Side-chain substitutions in a nanobody against an XRE family regulator

The target was an XRE family transcriptional regulator from the Terrabacteria group, possibly a single domain of it: MTLFVMDISPLQRSFGLRCKELRSKSGYSQVQFANRIGMDRSYYASIEVGRRNVSLSNLCKIANGFDMTIAALMTGVTEKTD

The starting binder was a 116-residue nanobody: QLQLVESGGGLVQAGGSLRLSCTASGSTFAMGWFRQGPGKEREFVAYIGGLTGSPYYADSVKGRFTISRDNAKNTLYLQMNSLKSEDTAVYYCAARLDVYDPSYVWGKGTRVTVSS

Modelled complex:
């Protein structure tokens, strides 16, 4: 048994906020960014509000869409609650 | 501090062409163009990625505008063909300094007016 509790809701919210912040700074609307990365608009919107456990494949799409490495995309993303 | 100087704006008739230039005072990770039309919010136009060098365009300009970059001169270009009245705007050069910071450094803009 590990010592970690695997509640990923805080991580999903943190990642959603990171995506929203990056999109705002990059000048994309949600529609424009979703189209850029080949992702359903409604699905992408759900990511930004923290409702999705994002696959590695979708992380790659998002990182490429922001012209970032996955490491850069994940800067400041955390499972800790505030 | 990085500085961006745009040039090439002007008055052109619909169907015409213009080429915008933007010279950066130093190296950049990535560069792009935005525009702001009368009474509108600033919108994305075109971008050259720092990681891949691949261009990306807003749907409204695909097939008409071509973005390119001369790394030796630290200069970004936007070739605008088949111009429409809807393309009337102040065009802003934007640059990112590294892969970790999505914030843009902005130029002062160059005005493009497309008349009928």
């Amino acid at each position: 048994m590990t010592l970690f509790v695997m509640d990923i809701s805080p991580l999903q919210r943190s990642f959603g906020l990171r995506c929203k912040e990056l999109r705002s700074k990059s000048g994309y609307s949600q529609v424009q960014f979703a189209n850029r990365i080949g992702m359903d608009r409604s699905y992408y919107a759900s990511i930004e509000v923290g409702r999705r456990n994002v696959s590695l494949s979708n992380l790659c799409k998002i990182a490429n869409g922001f012209d970032m490495t996955i490491a850069a995309l994940m800067t400041g993303v955390t499972e800790k609650t505030d | 501090q990085l500085q961006l100087v745009e040039s090439g704006g002007g008055l052109v008739q619909a169907g015409g062409s213009l080429r915008l230039s933007c010279t950066a005072s130093g190296s950049t990770f990535a560069m792009g163009w935005f525009r702001q039309g009368p009474g509108k919010e600033r919108e994305f136009v075109a971008y050259i990625g720092g990681l891949t060098g691949s261009p990306y365009y807003a749907d409204s300009v695909k097939g008409r505008f071509t973005i390119s970059r001369d790394n030796a001169k630290n200069t970004l270009y936007l070739q605008m063909n088949s111009l429409k009245s809807e393309d009337t705007a102040v065009y802003y050069c934007a640059a990112r300094l590294d892969v970790y910071d999505p914030s843009y450094v902005w130029g002062k803009g160059t005005r493009v007016t497309v008349s009928s």

The site comprised the target's helical residues Leu22, Lys25, Ser26, Arg36, Phe66 and Ala72, with loops around Tyr28 and Asp67. Binder Tyr47, Gly50, Leu51 and Arg96 hydrogen-bonded to target Asp67, while the binder's third binding loop, CDR3, lay against target Met68 and the nearby helices.

Numbering runs sequentially along each chain, not by an antibody scheme. All structures and outcomes here were computed, not measured. Each variant was built on the baseline, the best design up to that point.

1. With Gly49 to Val and Gly50 to Asp in place in CDR2, the binder was predicted to fall far short of the baseline. Gly49 had grazed target Asp67, and Gly50 had made a backbone hydrogen bond to it. The variant could not be placed reliably on the target. Crowding or charge repulsion was plausible, but neither substitution was isolated.

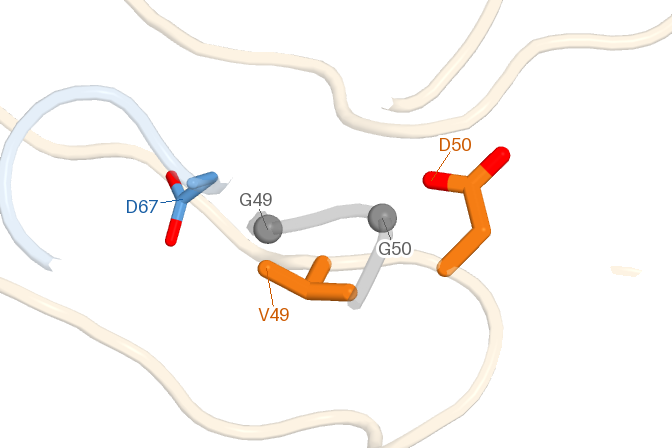
Gly49 to Val and Gly50 to Asp beside target Asp67, with old side chains gray, new ones orange and target residues blue. The close-ups each come from a single predicted structure, whose polar contacts are dashed; only those that persist from model to model count as bonds in the text.

2. After Tyr47 to Lys and Tyr56 to Trp, at either end of CDR2, the binder was expected to bind much more loosely. Tyr47 had packed against and hydrogen-bonded to target Asp67, while Tyr56 had rested on target Tyr28 and Arg36. No dependable binding arrangement emerged, and either substitution could have been responsible.

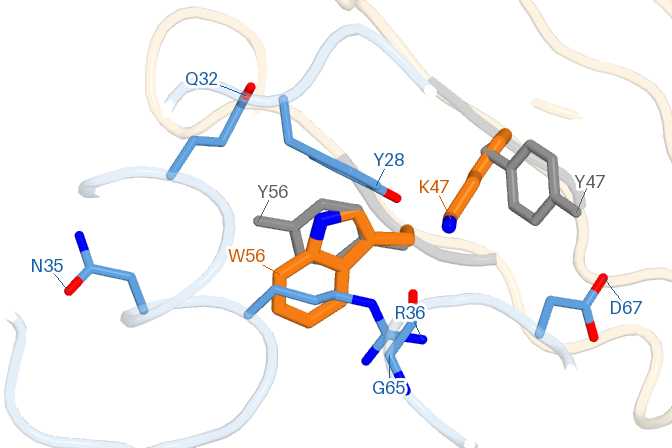
Tyr47 to Lys and Tyr56 to Trp, laid onto the baseline's pose near target Tyr28, Arg36 and Asp67.

3. The bottom line on Tyr104 to Phe, in CDR3, was no change in predicted binding. Both rings lay against target Ser26, suggesting that the tyrosine hydroxyl added little. The baseline kept tyrosine.

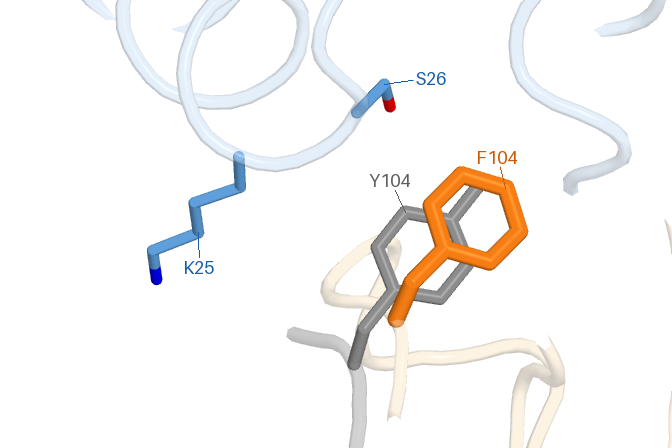
Tyr104 to Phe near target Lys25 and Ser26.

4. As I read the prediction, Leu51 to Tyr with Tyr100 to Arg was a non-event for binding. Tyr51 preserved leucine's contacts with target Asp67 and Met68, including the backbone hydrogen bond, and also reached Thr69. Arg100 largely gave up tyrosine's packing against target Ala72. A gain and a loss may have cancelled, and neither substitution was kept.

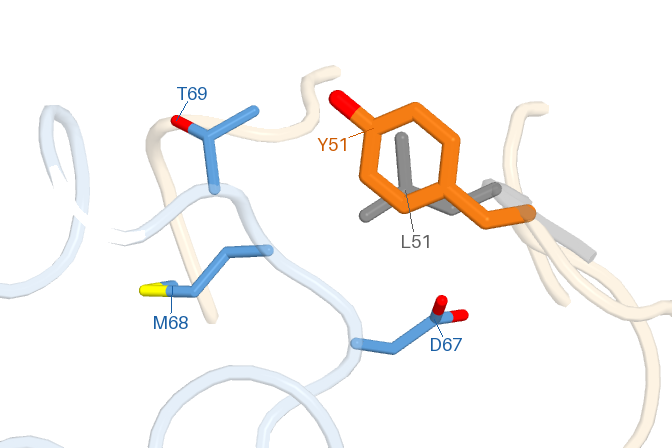
Leu51 to Tyr near target Asp67, Met68 and Thr69.

5. With Asp98 to Ser in place, the binder roughly matched the baseline in predicted binding. Neither residue made lasting contact with the target, which probably explained why this CDR3 charge was dispensable. The baseline stayed unchanged.

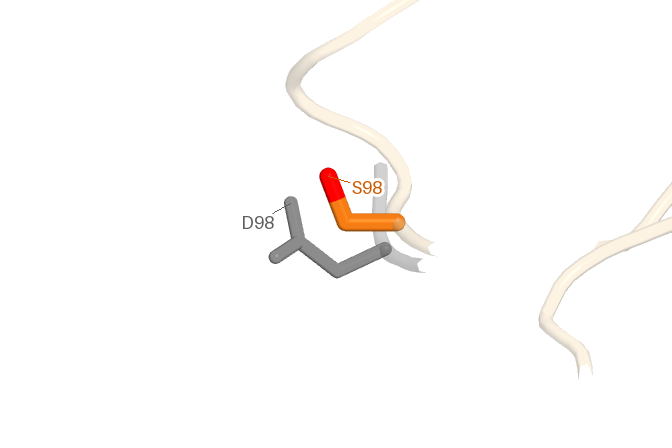
Asp98 to Ser, with no target residue close enough to draw.

6. After Tyr104 to Pro, the binder was expected to bind as before. The ring's contact with target Ser26 gave way to a faint brush with Lys25, suggesting that this position contributed little in the starting design. Proline was not adopted.

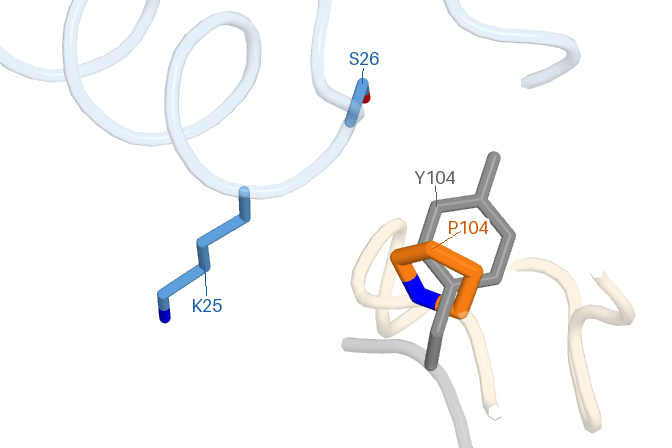
Tyr104 to Pro near target Lys25 and Ser26.

7. The verdict on Gly49 to Asp with Arg96 to Trp was far poorer predicted binding. Arg96, in CDR3, had hydrogen-bonded to the target backbone at Phe66 and Asp67, and Gly49 had sat close to Asp67. The modelled complex became uncertain. Removing a positive charge and adding a negative one near that aspartate could both have hurt, as could the extra bulk.

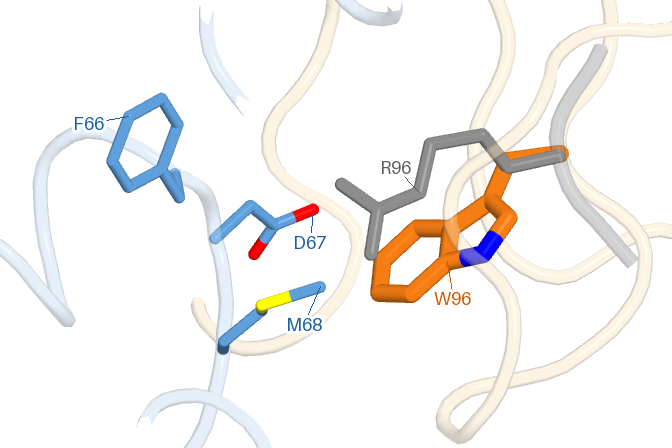
Arg96 to Trp, laid onto the baseline's pose near target Phe66, Asp67 and Met68.

8. To my eye, Val99 to Met with Tyr104 to Gln made no real difference to modelled binding. The longer Met99 reached target Thr69 as well as Met68, Gln104 traded packing on target Ser26 for a hydrogen bond to its backbone, and binder Arg96 settled against target Asp67. These added contacts did not translate into an advantage, so the baseline stood.

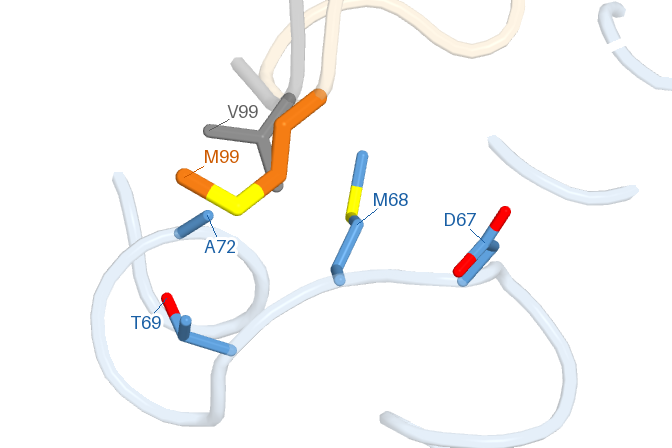
Val99 to Met near target Asp67, Met68, Thr69 and Ala72.

9. With Val99 to Phe in place, the binder was predicted to underperform the baseline. Valine had rested on target Met68, whereas the variant found no convincing fit. A rigid ring may have been too bulky where flexible methionine had been tolerated.

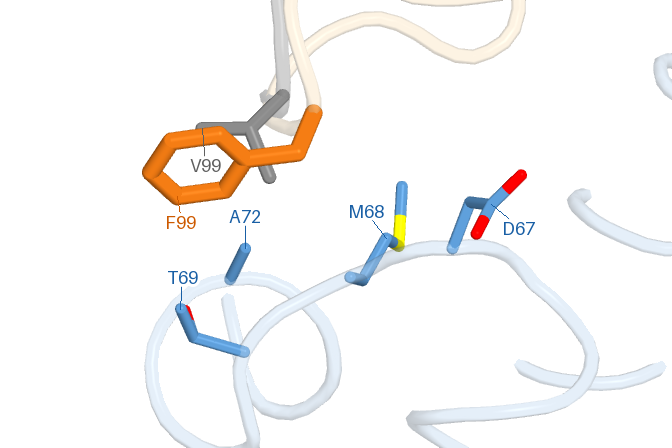
Val99 to Phe near target Asp67, Met68, Thr69 and Ala72.

10. After Arg96 to Ile, the binder was expected to bind far more weakly. Isoleucine's side chain could not replace arginine's hydrogen bonds to the target backbone at Phe66 and Asp67, and the binder's placement became unreliable. This single substitution pointed to Arg96 as an anchor, probably through its reach, charge and hydrogen-bond donors.

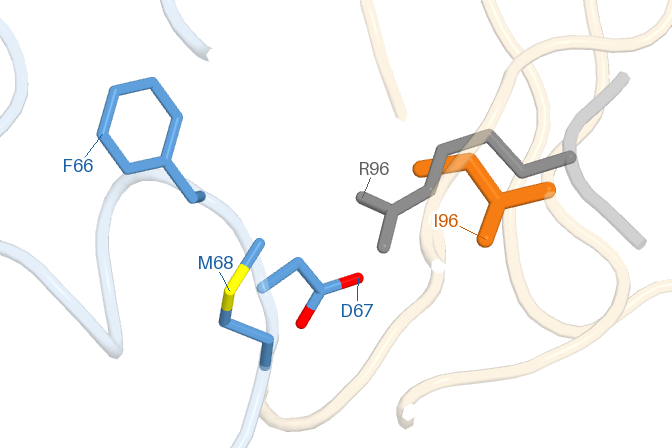
Arg96 to Ile near target Phe66, Asp67 and Met68.

11. The upshot of Gly50 to Glu was essentially unaffected predicted binding. The backbone hydrogen bond to target Asp67 survived, and binder Thr52 gained one of its own to Asp67, plus contact with target Asn64. Glutamate was not kept, but its tolerance hinted that position 49 had been the greater problem in the first variant.

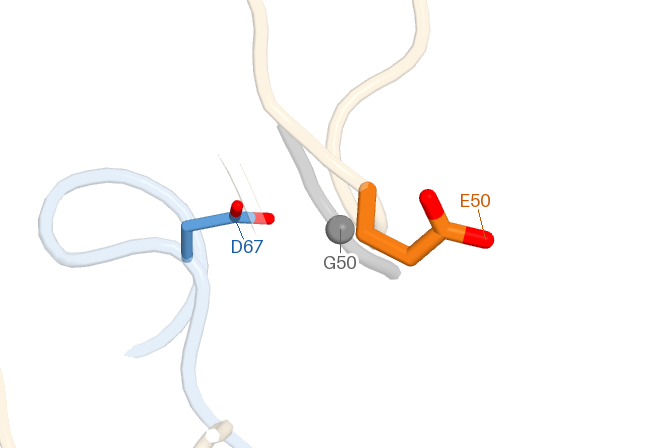
Gly50 to Glu beside target Asp67.

12. As I saw it, Val99 to Met with Tyr104 to Phe was a predicted gain for binding, and both entered the baseline. Met99 added target Thr69 to the Met68 contact, while Phe104 stayed against target Ser26. The added packing was a plausible cause, but Phe104 alone and Met99 with Gln104 had both been neutral, so the credit belonged to the pair.

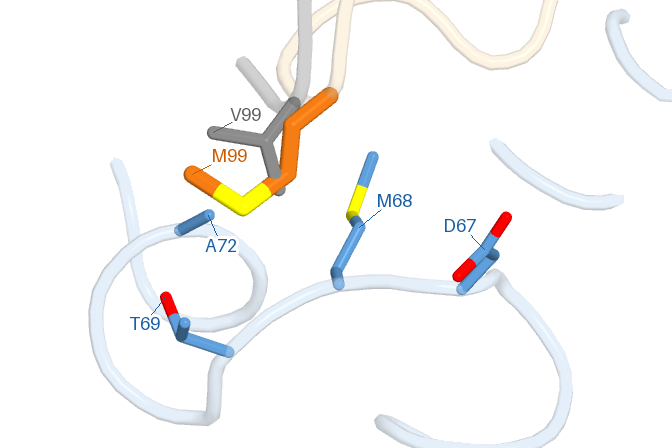
Val99 to Met beside target Asp67, Met68, Thr69 and Ala72.

13. With Ala30 to Val in place in CDR1, the binder fell below the baseline in predicted binding. Both residues only skimmed target Asp67. Elsewhere, binder Tyr47 gained contact with target Arg36, but binder Gly50 lost its hydrogen bond to Asp67, and binder Leu51 and Pro102 lost packing on Met68 and Lys25, respectively. The branched side chain may have nudged neighboring loops out of position.

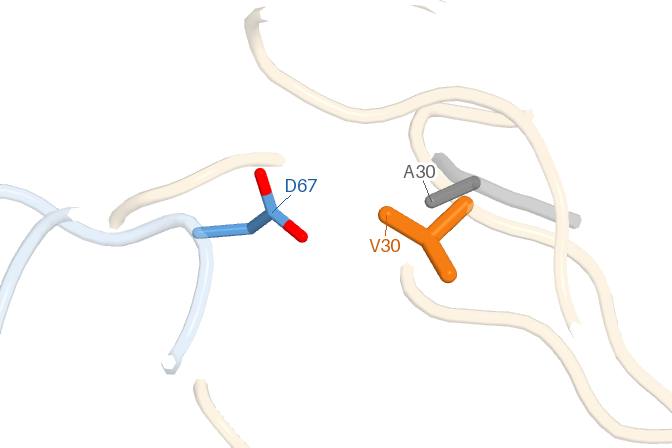
Ala30 to Val beside target Asp67.

14. After Ala30 to Gly, the binder was expected to bind much more tightly, and it became the baseline. Position 30 still only skimmed target Asp67, but the binder's framework engaged further: Phe34 met target Tyr28, Phe44 met Arg36, and Arg42 made a backbone hydrogen bond to Gln32. Binder Leu51 and Met99 lost packing on Asp67 and Met68, respectively. Removing a methyl group, or freeing the backbone, may have let the nanobody seat itself differently.

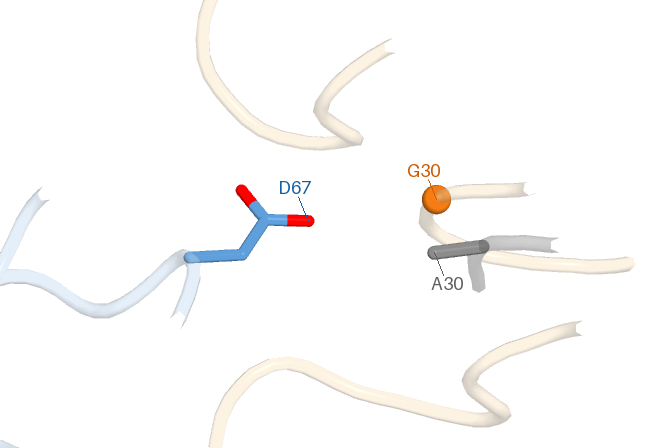
Ala30 to Gly beside target Asp67.

15. The bottom line on Gly50 to Met with Phe104 to Glu was much poorer computed binding. Gly50 had hydrogen-bonded through its backbone to target Asp67, while Phe104 by now only brushed target Lys25 and Ser26. The variant had no trustworthy placement. Both positions had tolerated other substitutions, and the contacts did not explain so large a loss.

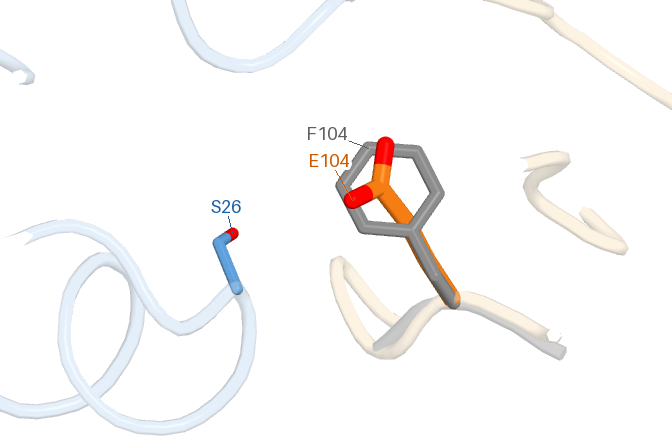
Phe104 to Glu beside target Ser26.

16. On my reading, Phe29 to Glu with Met99 to Arg was a heavy loss for predicted binding. Phe29, in CDR1, had lain against target Asp67 and Met99 against target Thr69, and no reliable complex remained. An acid beside Asp67 may have been repelled, and arginine may have been costly to bury, but their effects were not separated.

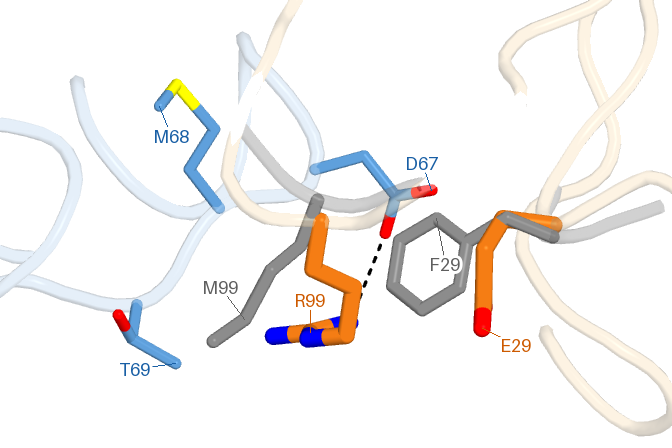
Met99 to Arg and Phe29 to Glu near target Asp67, Met68 and Thr69.

17. With Met99 to Val in place, the binder was predicted to trail the baseline. Valine returned to target Met68 in place of methionine's contact with Thr69. This reversal isolated the value of Met99 in this background, plausibly its longer, flexible reach.

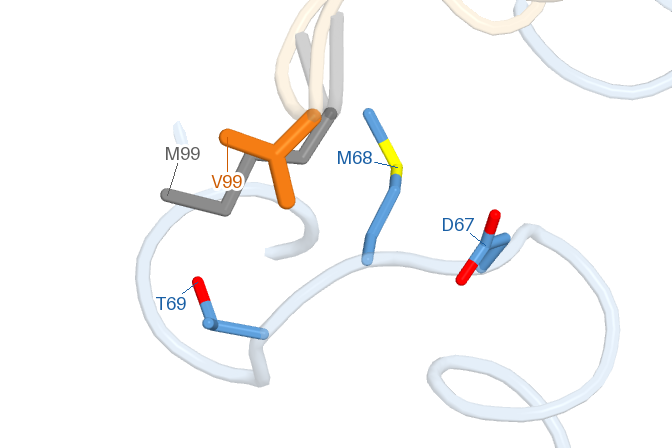
Met99 to Val near target Asp67, Met68 and Thr69.

18. After Tyr56 to Asn and Ser103 to Arg, the binder was expected to bind more tightly, and both were kept. Tyr56 had packed against target Arg36 and hydrogen-bonded to the backbone of Asn35 and Arg36; the smaller Asn56 simply hydrogen-bonded to Arg36. In CDR3, Arg103 lay against target Lys25, which serine had hardly reached, presumably using its hydrocarbon stem despite the like charges. Binder Glu41 gained a hydrogen bond to target Gln32 and binder Phe104 met target Tyr28, while Arg96 lost its bond to the Asp67 backbone. Neither substitution could be credited alone.

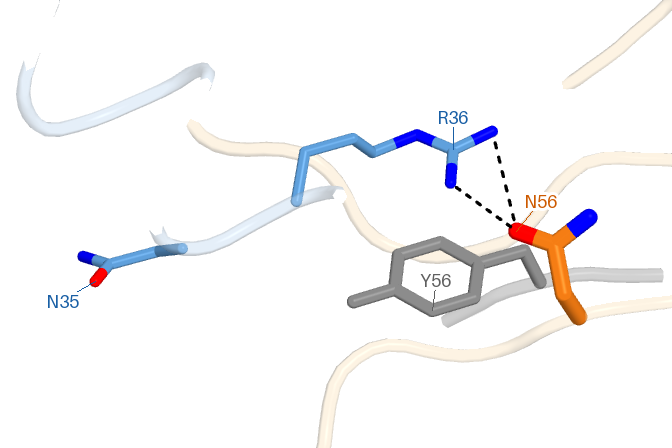
Tyr56 to Asn near target Asn35 and Arg36.

The best design carried Ala30 to Gly, Tyr56 to Asn, Val99 to Met, Ser103 to Arg and Tyr104 to Phe. It had a confidently modelled interface and was predicted to bind far better than the starting nanobody.

Its sequence was: QLQLVESGGGLVQAGGSLRLSCTASGSTFGMGWFRQGPGKEREFVAYIGGLTGSPNYADSVKGRFTISRDNAKNTLYLQMNSLKSEDTAVYYCAARLDMYDPRFVWGKGTRVTVSS

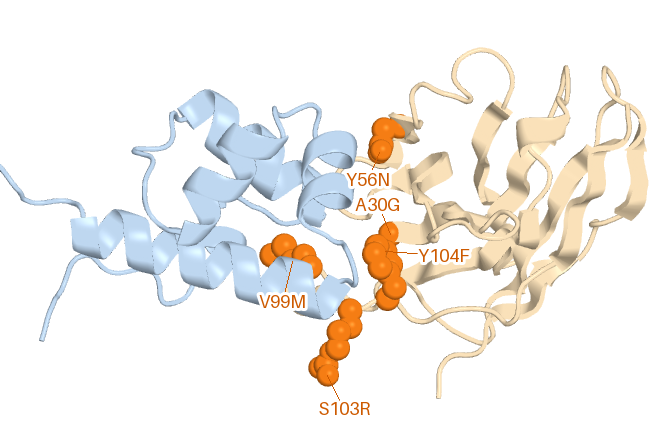
The whole final complex, with the target pale blue, the binder pale orange and side chains that differ from the start as orange spheres.

Overall, the predictions favored a binder that surrounded the target's Asp67 loop, with Arg96 bonding to the adjacent backbone, aromatic Phe29 and Tyr47 against Asp67, and a backbone hydrogen bond from position 50. They preferred glycine at 30 and, in the later baseline, flexible methionine at 99 against target Thr69. The binder's framework rings Phe34 and Phe44 covered target Tyr28 and Arg36, and Pro102 sat against target Leu22, Lys25 and Met68. Small, polar Asn56 and long Arg103 were favored as a pair.

The predictions disfavored valine at 30, phenylalanine at 99 and the loss of arginine at 96. Replacing Phe29, Tyr47 or Gly49 also looked risky, although that evidence came only from paired substitutions.